Engineer: The target is a DUF971 domain-containing protein from Bradymonadaceae.

Target sequence: MSWHPHPTEIRALEDEGILRIKFSDDEEFDYDTVILRGYCPCAVCQGHGSRPLKWNPPKRKSQIVVDDIGQVGNYAMCIAWEDGHNTGVYSWEFLREIVEKPEQIFEEWPVEFEGLDS

Starting binder: PPPPLHPAVFEIGGIRLIIPGITDEEERELRAIIEALPDVNSPEGVAAFMAWWQRRLERKRARRAA

Predicted starting complex, target first:
């Protein structure tokens, strides 16, 4: 089932606060790292809940700076953040849903992000 | 001194994975996993790659703390 769009290039643009992902269908999207972290789908962030995902606003810069990306099977990636959080699994389908229909997957969408604590 | 990093390319489950900075030890470990566990979606395959990734993260953090 490798015909689903999957990432072919992933670039973390820290100064812009985005993760830029190009997919195998030649679509390219910019993901706000605040959104990726604030709606991290892992059980630590979501408490075993299902959709819609809860908003957990990031407070510190280290929570939204990407450290590394790991591949999960052929269907997802994990993001490791500089604060050590690394339990979120972002499927290719989920990444596309974030762009196409965020209101169906995120609670409180769109969010009003108040900014990081100092 | 910290081990040198180099780029490497892997194919994992039909997906081209380019790792721009990997050690020789990390590369050998990952290639061995890919060879031994060709079903990347199996529980064993997922667990092995995630364990490899966690070791890599720990090494990265140890290098930054040094």
């Amino acid at each position: 089932m490798s015909w689903h769009p999957h990432p072919t290039e992933i670039r973390a643009l820290e100064d812009e606060g985005i993760l830029r992902i190009k997919f195998s269908d030649d679509e390219e999207f910019d993901y706000d790292t605040v959104i990726l972290r604030g709606y991290c789908p892992c059980a630590v962030c979501q408490g075993h809940g299902s959709r819609p995902l809860k908003w957990n606003p990031p407070k510190r810069k280290s929570q939204i700076v990407v450290d590394d990306i790991g591949q999960v099977g052929n269907y997802a990636m994990c993001i490791a953040w500089e604060d050590g959080h690394n339990t979120g699994v972002y499927s290719w389908e989920f990444l596309r849903e974030i762009v196409e229909k965020p209101e169906q997957i995120f609670e409180e969408w769109p969010v009003e992000f108040e900014g990081l604590d100092s | 001194p910290p081990p040198p990093l180099h780029p490497a390319v892997f194919e994992i489950g039909g997906i081209r994975l380019i790792i721009p900075g990997i050690t020789d030890e990390e590369e050998r470990e990952l290639r061995a996993i890919i060879e031994a566990l060709p079903d990347v979606n199996s529980p064993e395959g997922v667990a092995a790659f995630m364990a490899w990734w966690q070791r890599r993260l720990e090494r990265k953090r140890a290098r930054r703390a040094a």

Analyst: All structures and outcomes here are computed predictions, assessed at the binding interface, rather than measurements.

Engineer: The first step mutates the binder with G14->R, I15->Y and R61->E. On strand 2, I15 rests against target H6, Q71, N74 and W92. G14 grazes target H6, and R61 grazes target G84 and N86. What happens?

Analyst: The variant ranks far lower than the start and cannot be placed reliably on the target. Tyrosine may be too bulky for the isoleucine's site, but any of the mutations could be responsible.

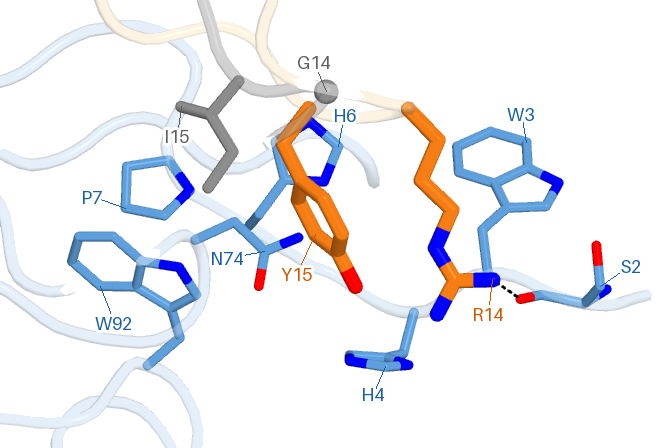
Binder I15->Y and G14->R near target H6, P7, N74 and W92, with old side chains gray, new ones orange and target residues blue. Here and below, any dashes link polar atoms that lie close in one sampled model; the description keeps to bonds found in a majority of the models.

Engineer: What about I12->V, M50->L and R64->Q? Binder I12 makes a backbone hydrogen bond to target Q71, M50 touches target C78, and R64 forms a salt bridge with target D67.

Analyst: They are expected to hurt badly. V12 has no stable contact, L50 moves to target V72, and Q64 only skims target D67. Losing both the backbone bond and the charge pair probably contributes.

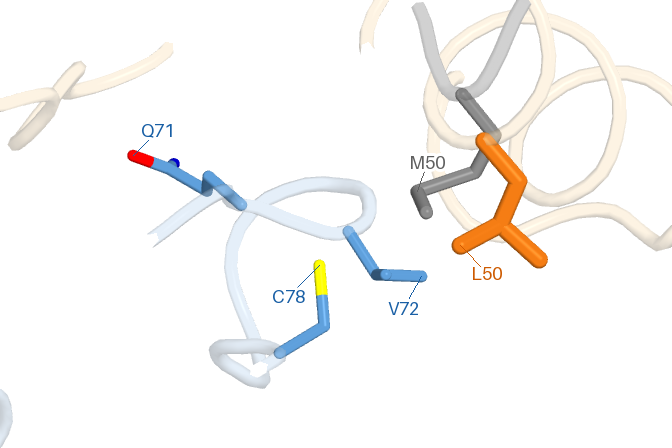
Binder M50->L with target Q71, V72 and C78.

Engineer: And V40->I with N41->Y? In this binder loop, V40 lies against target G73, while N41 hydrogen-bonds to target N74 and touches Y75.

Analyst: Predicted binding is much weaker, and no reliable placement emerges. Larger side chains may crowd this loop, and tyrosine is unlikely to reproduce asparagine's hydrogen bonds.

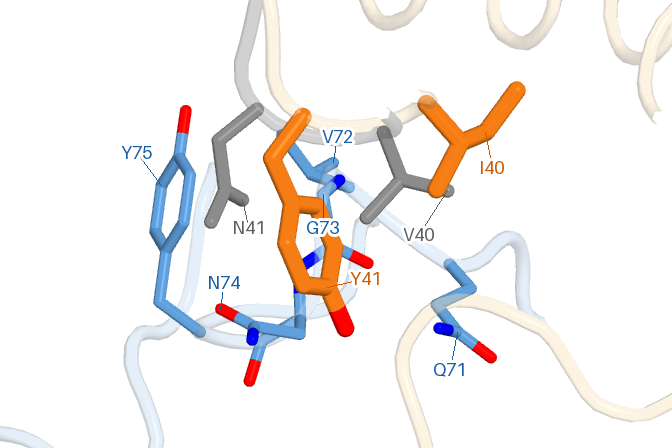
Binder N41->Y and V40->I, overlaid on the earlier pose, with target G73, N74 and Y75.

Engineer: Next come P7->E and V46->I. Binder P7 has no stable contact, and V46, on helix 2, only brushes target V72, G73 and Y75.

Analyst: This pair outperforms the start in silico and becomes the running best. E7 forms a salt bridge with target R11, and the longer I46 settles against target G73 and Y75. Binder R16 also gains a backbone hydrogen bond with target T8, while I15 shifts toward target P7 and I10. Charge pairing, fuller packing or both may explain the gain.

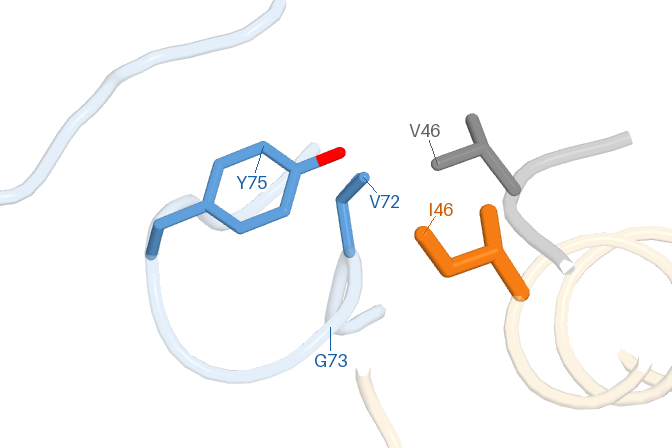
Binder V46->I with target V72, G73 and Y75.

Engineer: From there, how do R16->S and K60->Y fare? Binder R16 pairs its backbone with target T8 and I10 and its charge with E9. K60 forms salt bridges with target D67 and D68.

Analyst: They are far inferior by the score. S16 leaves the target, and Y60 merely leans on target D67. These acidic patches seem to favor positive partners.

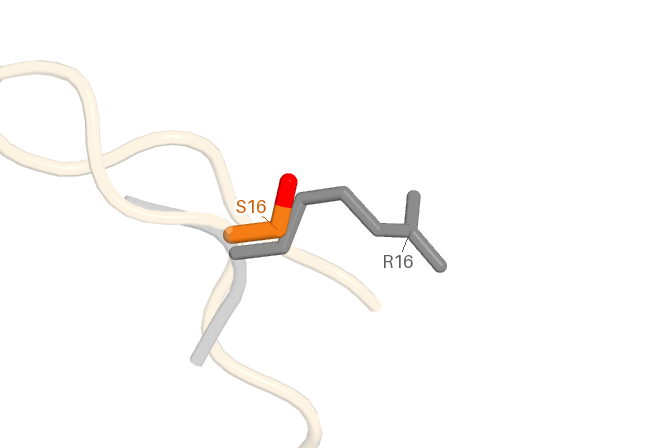
Binder R16->S, with the old binder overlaid on the new pose and no target residue near enough to draw.

Engineer: Take F49->H and R56->T on helix 2. Binder F49 covers target G70 and Q71, and R56 makes a salt bridge with target D68.

Analyst: That variant underperforms severely in silico. Neither new residue holds a contact, and binder W53 loses its hydrogen bond to the backbone of target I69. Removing a hydrophobic surface and a charge pair together likely loosens the helix.

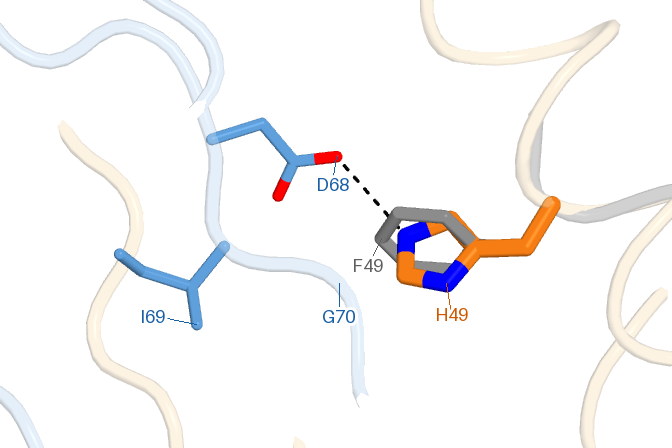
Binder F49->H with target D68, I69 and G70, the old binder overlaid on the new pose.

Engineer: What of I18->S, I19->K and R64->K? Binder I18 lies across target E9 and R11 and pairs backbones with I10. I19 grazes target D68, and R64 pairs with target D67.

Analyst: The design ranks lower. S18 loses contact, while K19 and K64 only brush target I69 and E82, respectively. Binder R16 also loses its bond to target T8. Serine favors strands less than isoleucine does, which may weaken the backbone pairing.

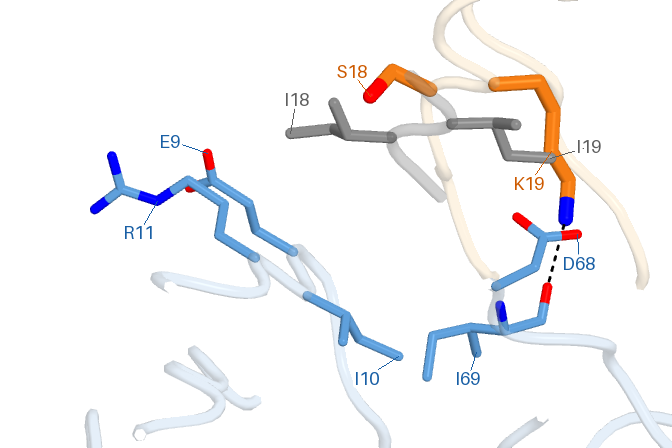
Binder I18->S and I19->K with target E9, I10, R11, D68 and I69.

Engineer: Consider E7->Y, I12->P and I15->F. Binder E7 pairs with target R11, I12 bonds to target Q71, and I15 nestles among target P7, I10, Q71 and W92.

Analyst: Predicted binding is far weaker, and the pose shifts. Y7 hydrogen-bonds to target I10, D68 and I69, and F15 to target Q71, but P12 disengages and binder R16 loses target T8 and E9. Proline lacks a backbone hydrogen-bond donor and may distort strand 1. The new bonds apparently do not compensate.

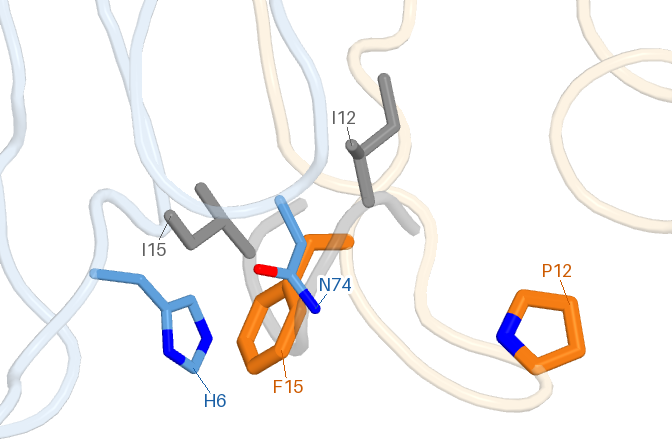
Binder I15->F and I12->P with target H6 and N74, the old binder overlaid on the new pose.

Engineer: How about I15->S, R16->Y and F49->V? Binder I15 occupies the site by target W92, R16 holds target T8, E9 and I10, and F49 covers target G70 and Q71.

Analyst: These are expected to hurt greatly. S15 touches target H6 instead, and Y16 and V49 scarcely reach the target. Serine is probably too small and polar for the isoleucine's site, though its effect is not isolated.

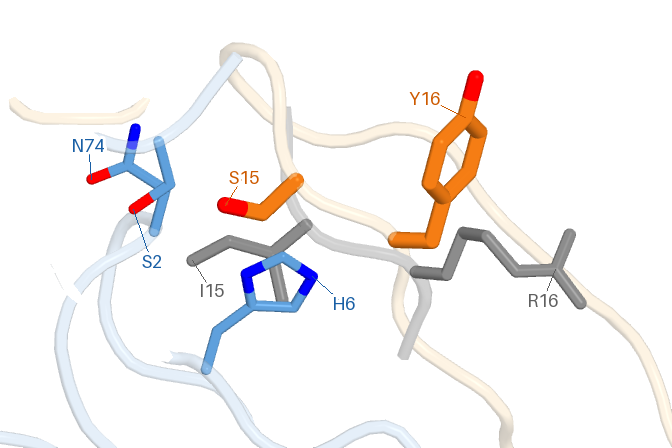
Binder I15->S and R16->Y with target S2, H6 and N74, the old binder overlaid on the new pose.

Engineer: Then I18->K, W53->D and K60->N? Binder I18 pairs with target I10, and K60 with target D67 and D68. W53 spreads over target D68 to G70 and C78 to A80, hydrogen-bonding to D68 and I69.

Analyst: The result ranks far lower, with no dependable pose. Plausibly, aspartate gives up the broad indole surface and puts a repelling charge beside target D68, just as the lysine's positive charge disappears.

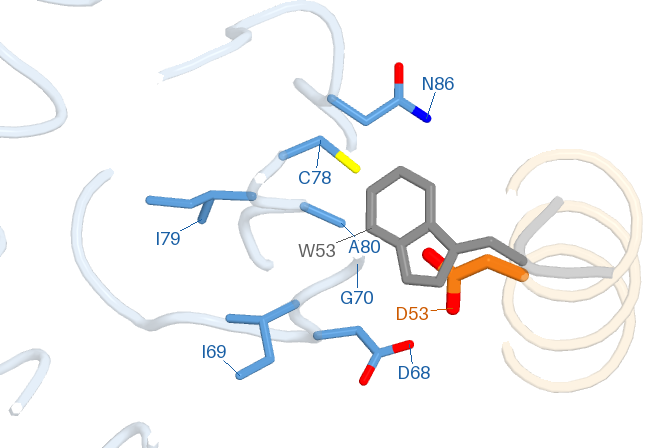
Binder W53->D, overlaid on the earlier pose, with target D68 to G70, C78 to A80 and N86.

Engineer: What do V40->T, R56->F and R64->E do? Binder V40 touches target G73 and N74, and the arginines pair with target D68 and D67.

Analyst: By the score, this is much inferior, and the binder's position is uncertain. A likely cause is removing both salt bridges while placing an acid near target D67.

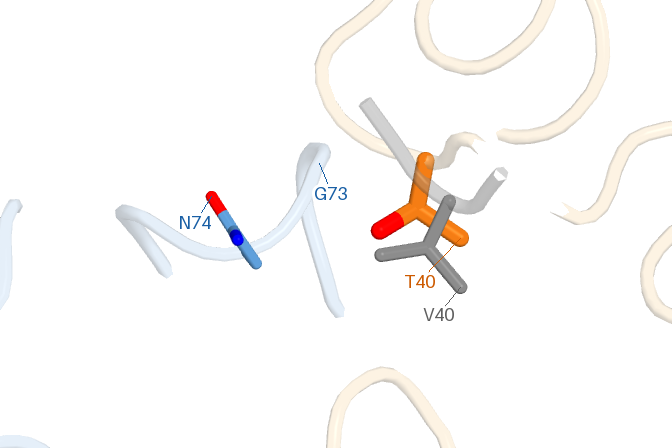
Binder V40->T with target G73 and N74.

Engineer: And R56->K with L57->V? Binder R56 pairs with target D68, and L57 sits against target D68 and A80.

Analyst: The pair underperforms by a wide margin in silico. K56 keeps the salt bridge, but V57 hardly reaches target A80, and binder V40 loses target G73 and N74. Valine is shorter and less suited to a helix, making it the likelier cause, although lysine may contribute.

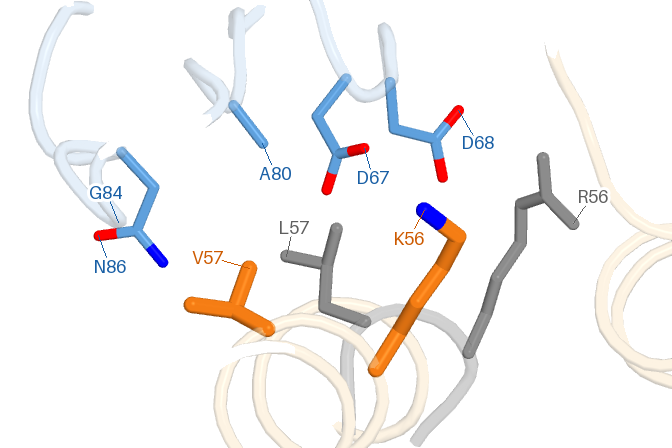
Binder L57->V and R56->K with target D67, D68, A80, G84 and N86.

Engineer: Next are R16->F, V40->L and N41->D. Binder R16 holds target T8, E9 and I10, V40 touches target G73 and N74, and N41 hydrogen-bonds to target N74.

Analyst: Predicted binding is much weaker. D41 preserves the hydrogen bonds, but L40 only skims target G73 and F16 detaches. Serine, tyrosine and phenylalanine at binder position 16 all coincide with lost strand pairing, suggesting that arginine's salt bridge helps hold the backbone in place.

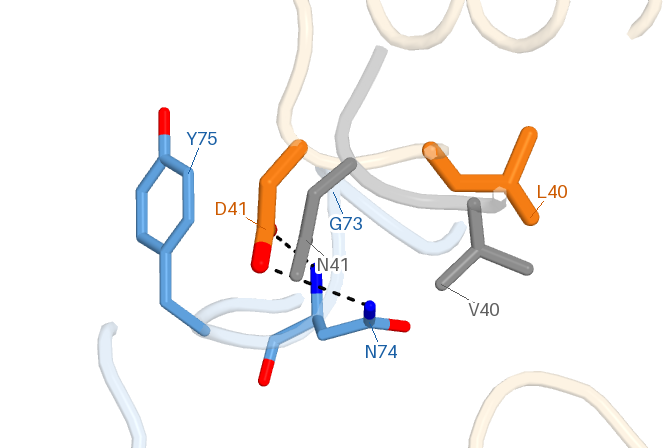
Binder N41->D and V40->L with target G73, N74 and Y75.

Engineer: What about I18->V, I19->L and E58->A? Binder I18 contacts target E9, I10 and R11, I19 grazes target D68, and E58 has no stable contact.

Analyst: This ranks higher and becomes the running best. V18, still branched and suited to a strand, keeps the isoleucine's contacts. L19 now rests against target I69, and binder K60 adds packing against target D67. The new hydrophobic contact may be the benefit, but no mutation earns credit alone.

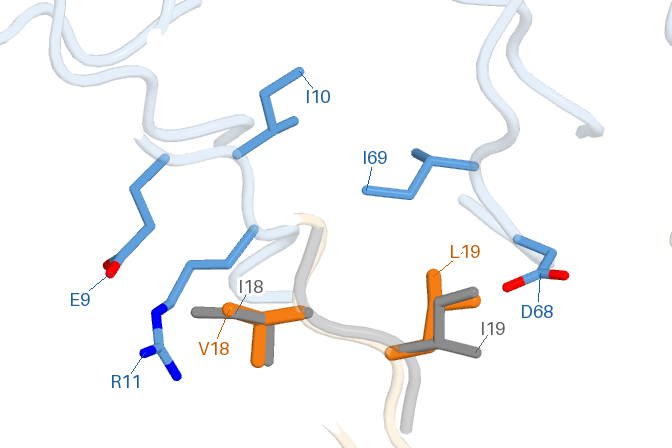
Binder I18->V and I19->L with target E9, I10, R11, D68 and I69.

Engineer: On that design, how do V18->I, I22->V and E35->R fare? Binder V18 contacts target E9, I10 and R11. Neither I22, in a loop, nor E35, on helix 1, steadily touches the target.

Analyst: They are far inferior by the score. I18 makes the same contacts, and V22 and R35 stay off the interface. Binder L19 loses target I69, which may matter, but the contacts hardly explain so large a drop.

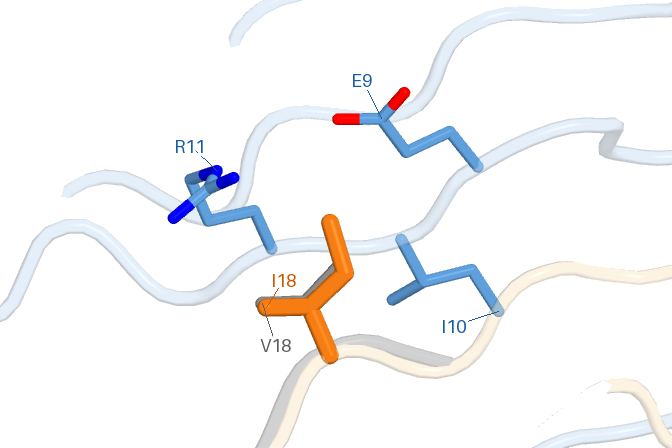
Binder V18->I with target E9, I10 and R11.

Engineer: Consider L5->V in a loop, E11->L on strand 1 and G45->A on helix 2. None of these binder residues has a lasting target contact.

Analyst: Together they are expected to hurt substantially. The new residues also stay clear, yet binder I12 and I15 lose target Q71 while binder I46 gains it. An indirect shift of the binder's strands is possible.

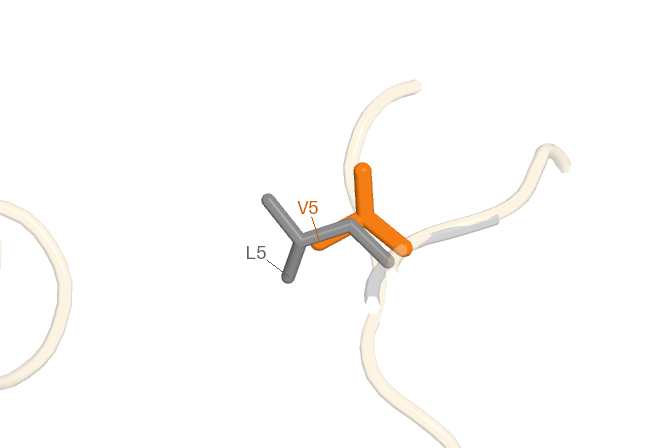
Binder L5->V, with the old binder overlaid on the new pose and no target residue near enough to draw.

Engineer: And I22->V, E35->R and G45->A together? Again, none of the original binder residues steadily contacts the target.

Analyst: This combination outperforms the running best in silico and replaces it. The new residues make no stable contacts, binder E7 loses its salt bridge to target R11, and F49 loses target G70 and Q71, so contacts do not explain the gain. Alanine may steady helix 2. Each mutation also appears in a much lower-ranking variant, so a group's outcome is a poor verdict on its members.

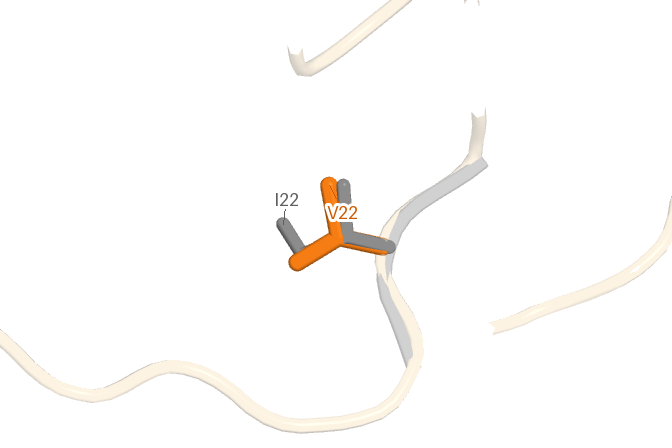
Binder I22->V, with no target residue near enough to draw.

Engineer: Which design is best overall?

Analyst: That one, which ranks far higher than the start and has a confidently predicted interface. It carries P7->E, I18->V, I19->L, I22->V, E35->R, G45->A, V46->I and E58->A.

Final binder: PPPPLHEAVFEIGGIRLVLPGVTDEEERELRAIIRALPDVNSPEAIAAFMAWWQRRLARKRARRAA

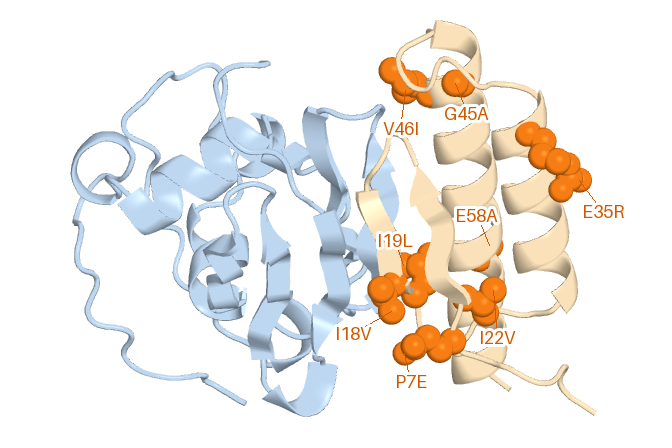
The whole final complex, with the target pale blue, the binder pale orange and side chains that differ from the start as orange spheres.

Engineer: What does this target want from a binder?

Analyst: The predictions favor a binder strand paired with the backbone of target T8 and I10. That strand carries isoleucine at 15 beside target W92, arginine at 16 for target E9, a branched hydrophobic residue at 18, and leucines at 17 and 19 against target I69. Binder I12 bonds to target Q71, while compact V40, hydrogen-bonding N41 and hydrophobic I46 meet the target's G73 to Y75 stretch.

On helix 2, they favor tryptophan at 53 and leucine at 57 over target D68 and A80, methionine at 50 against target C78, and positive residues at 56, 60 and 64 facing target D67 and D68.

Because the mutations come in groups, the cautions are inferences. The predictions disfavor aromatics or serine at binder positions 15 and 16, proline at 12, polar residues at 18, larger side chains at 40, smaller ones at 53 and 57, and neutral or acidic replacements opposite the target's aspartates.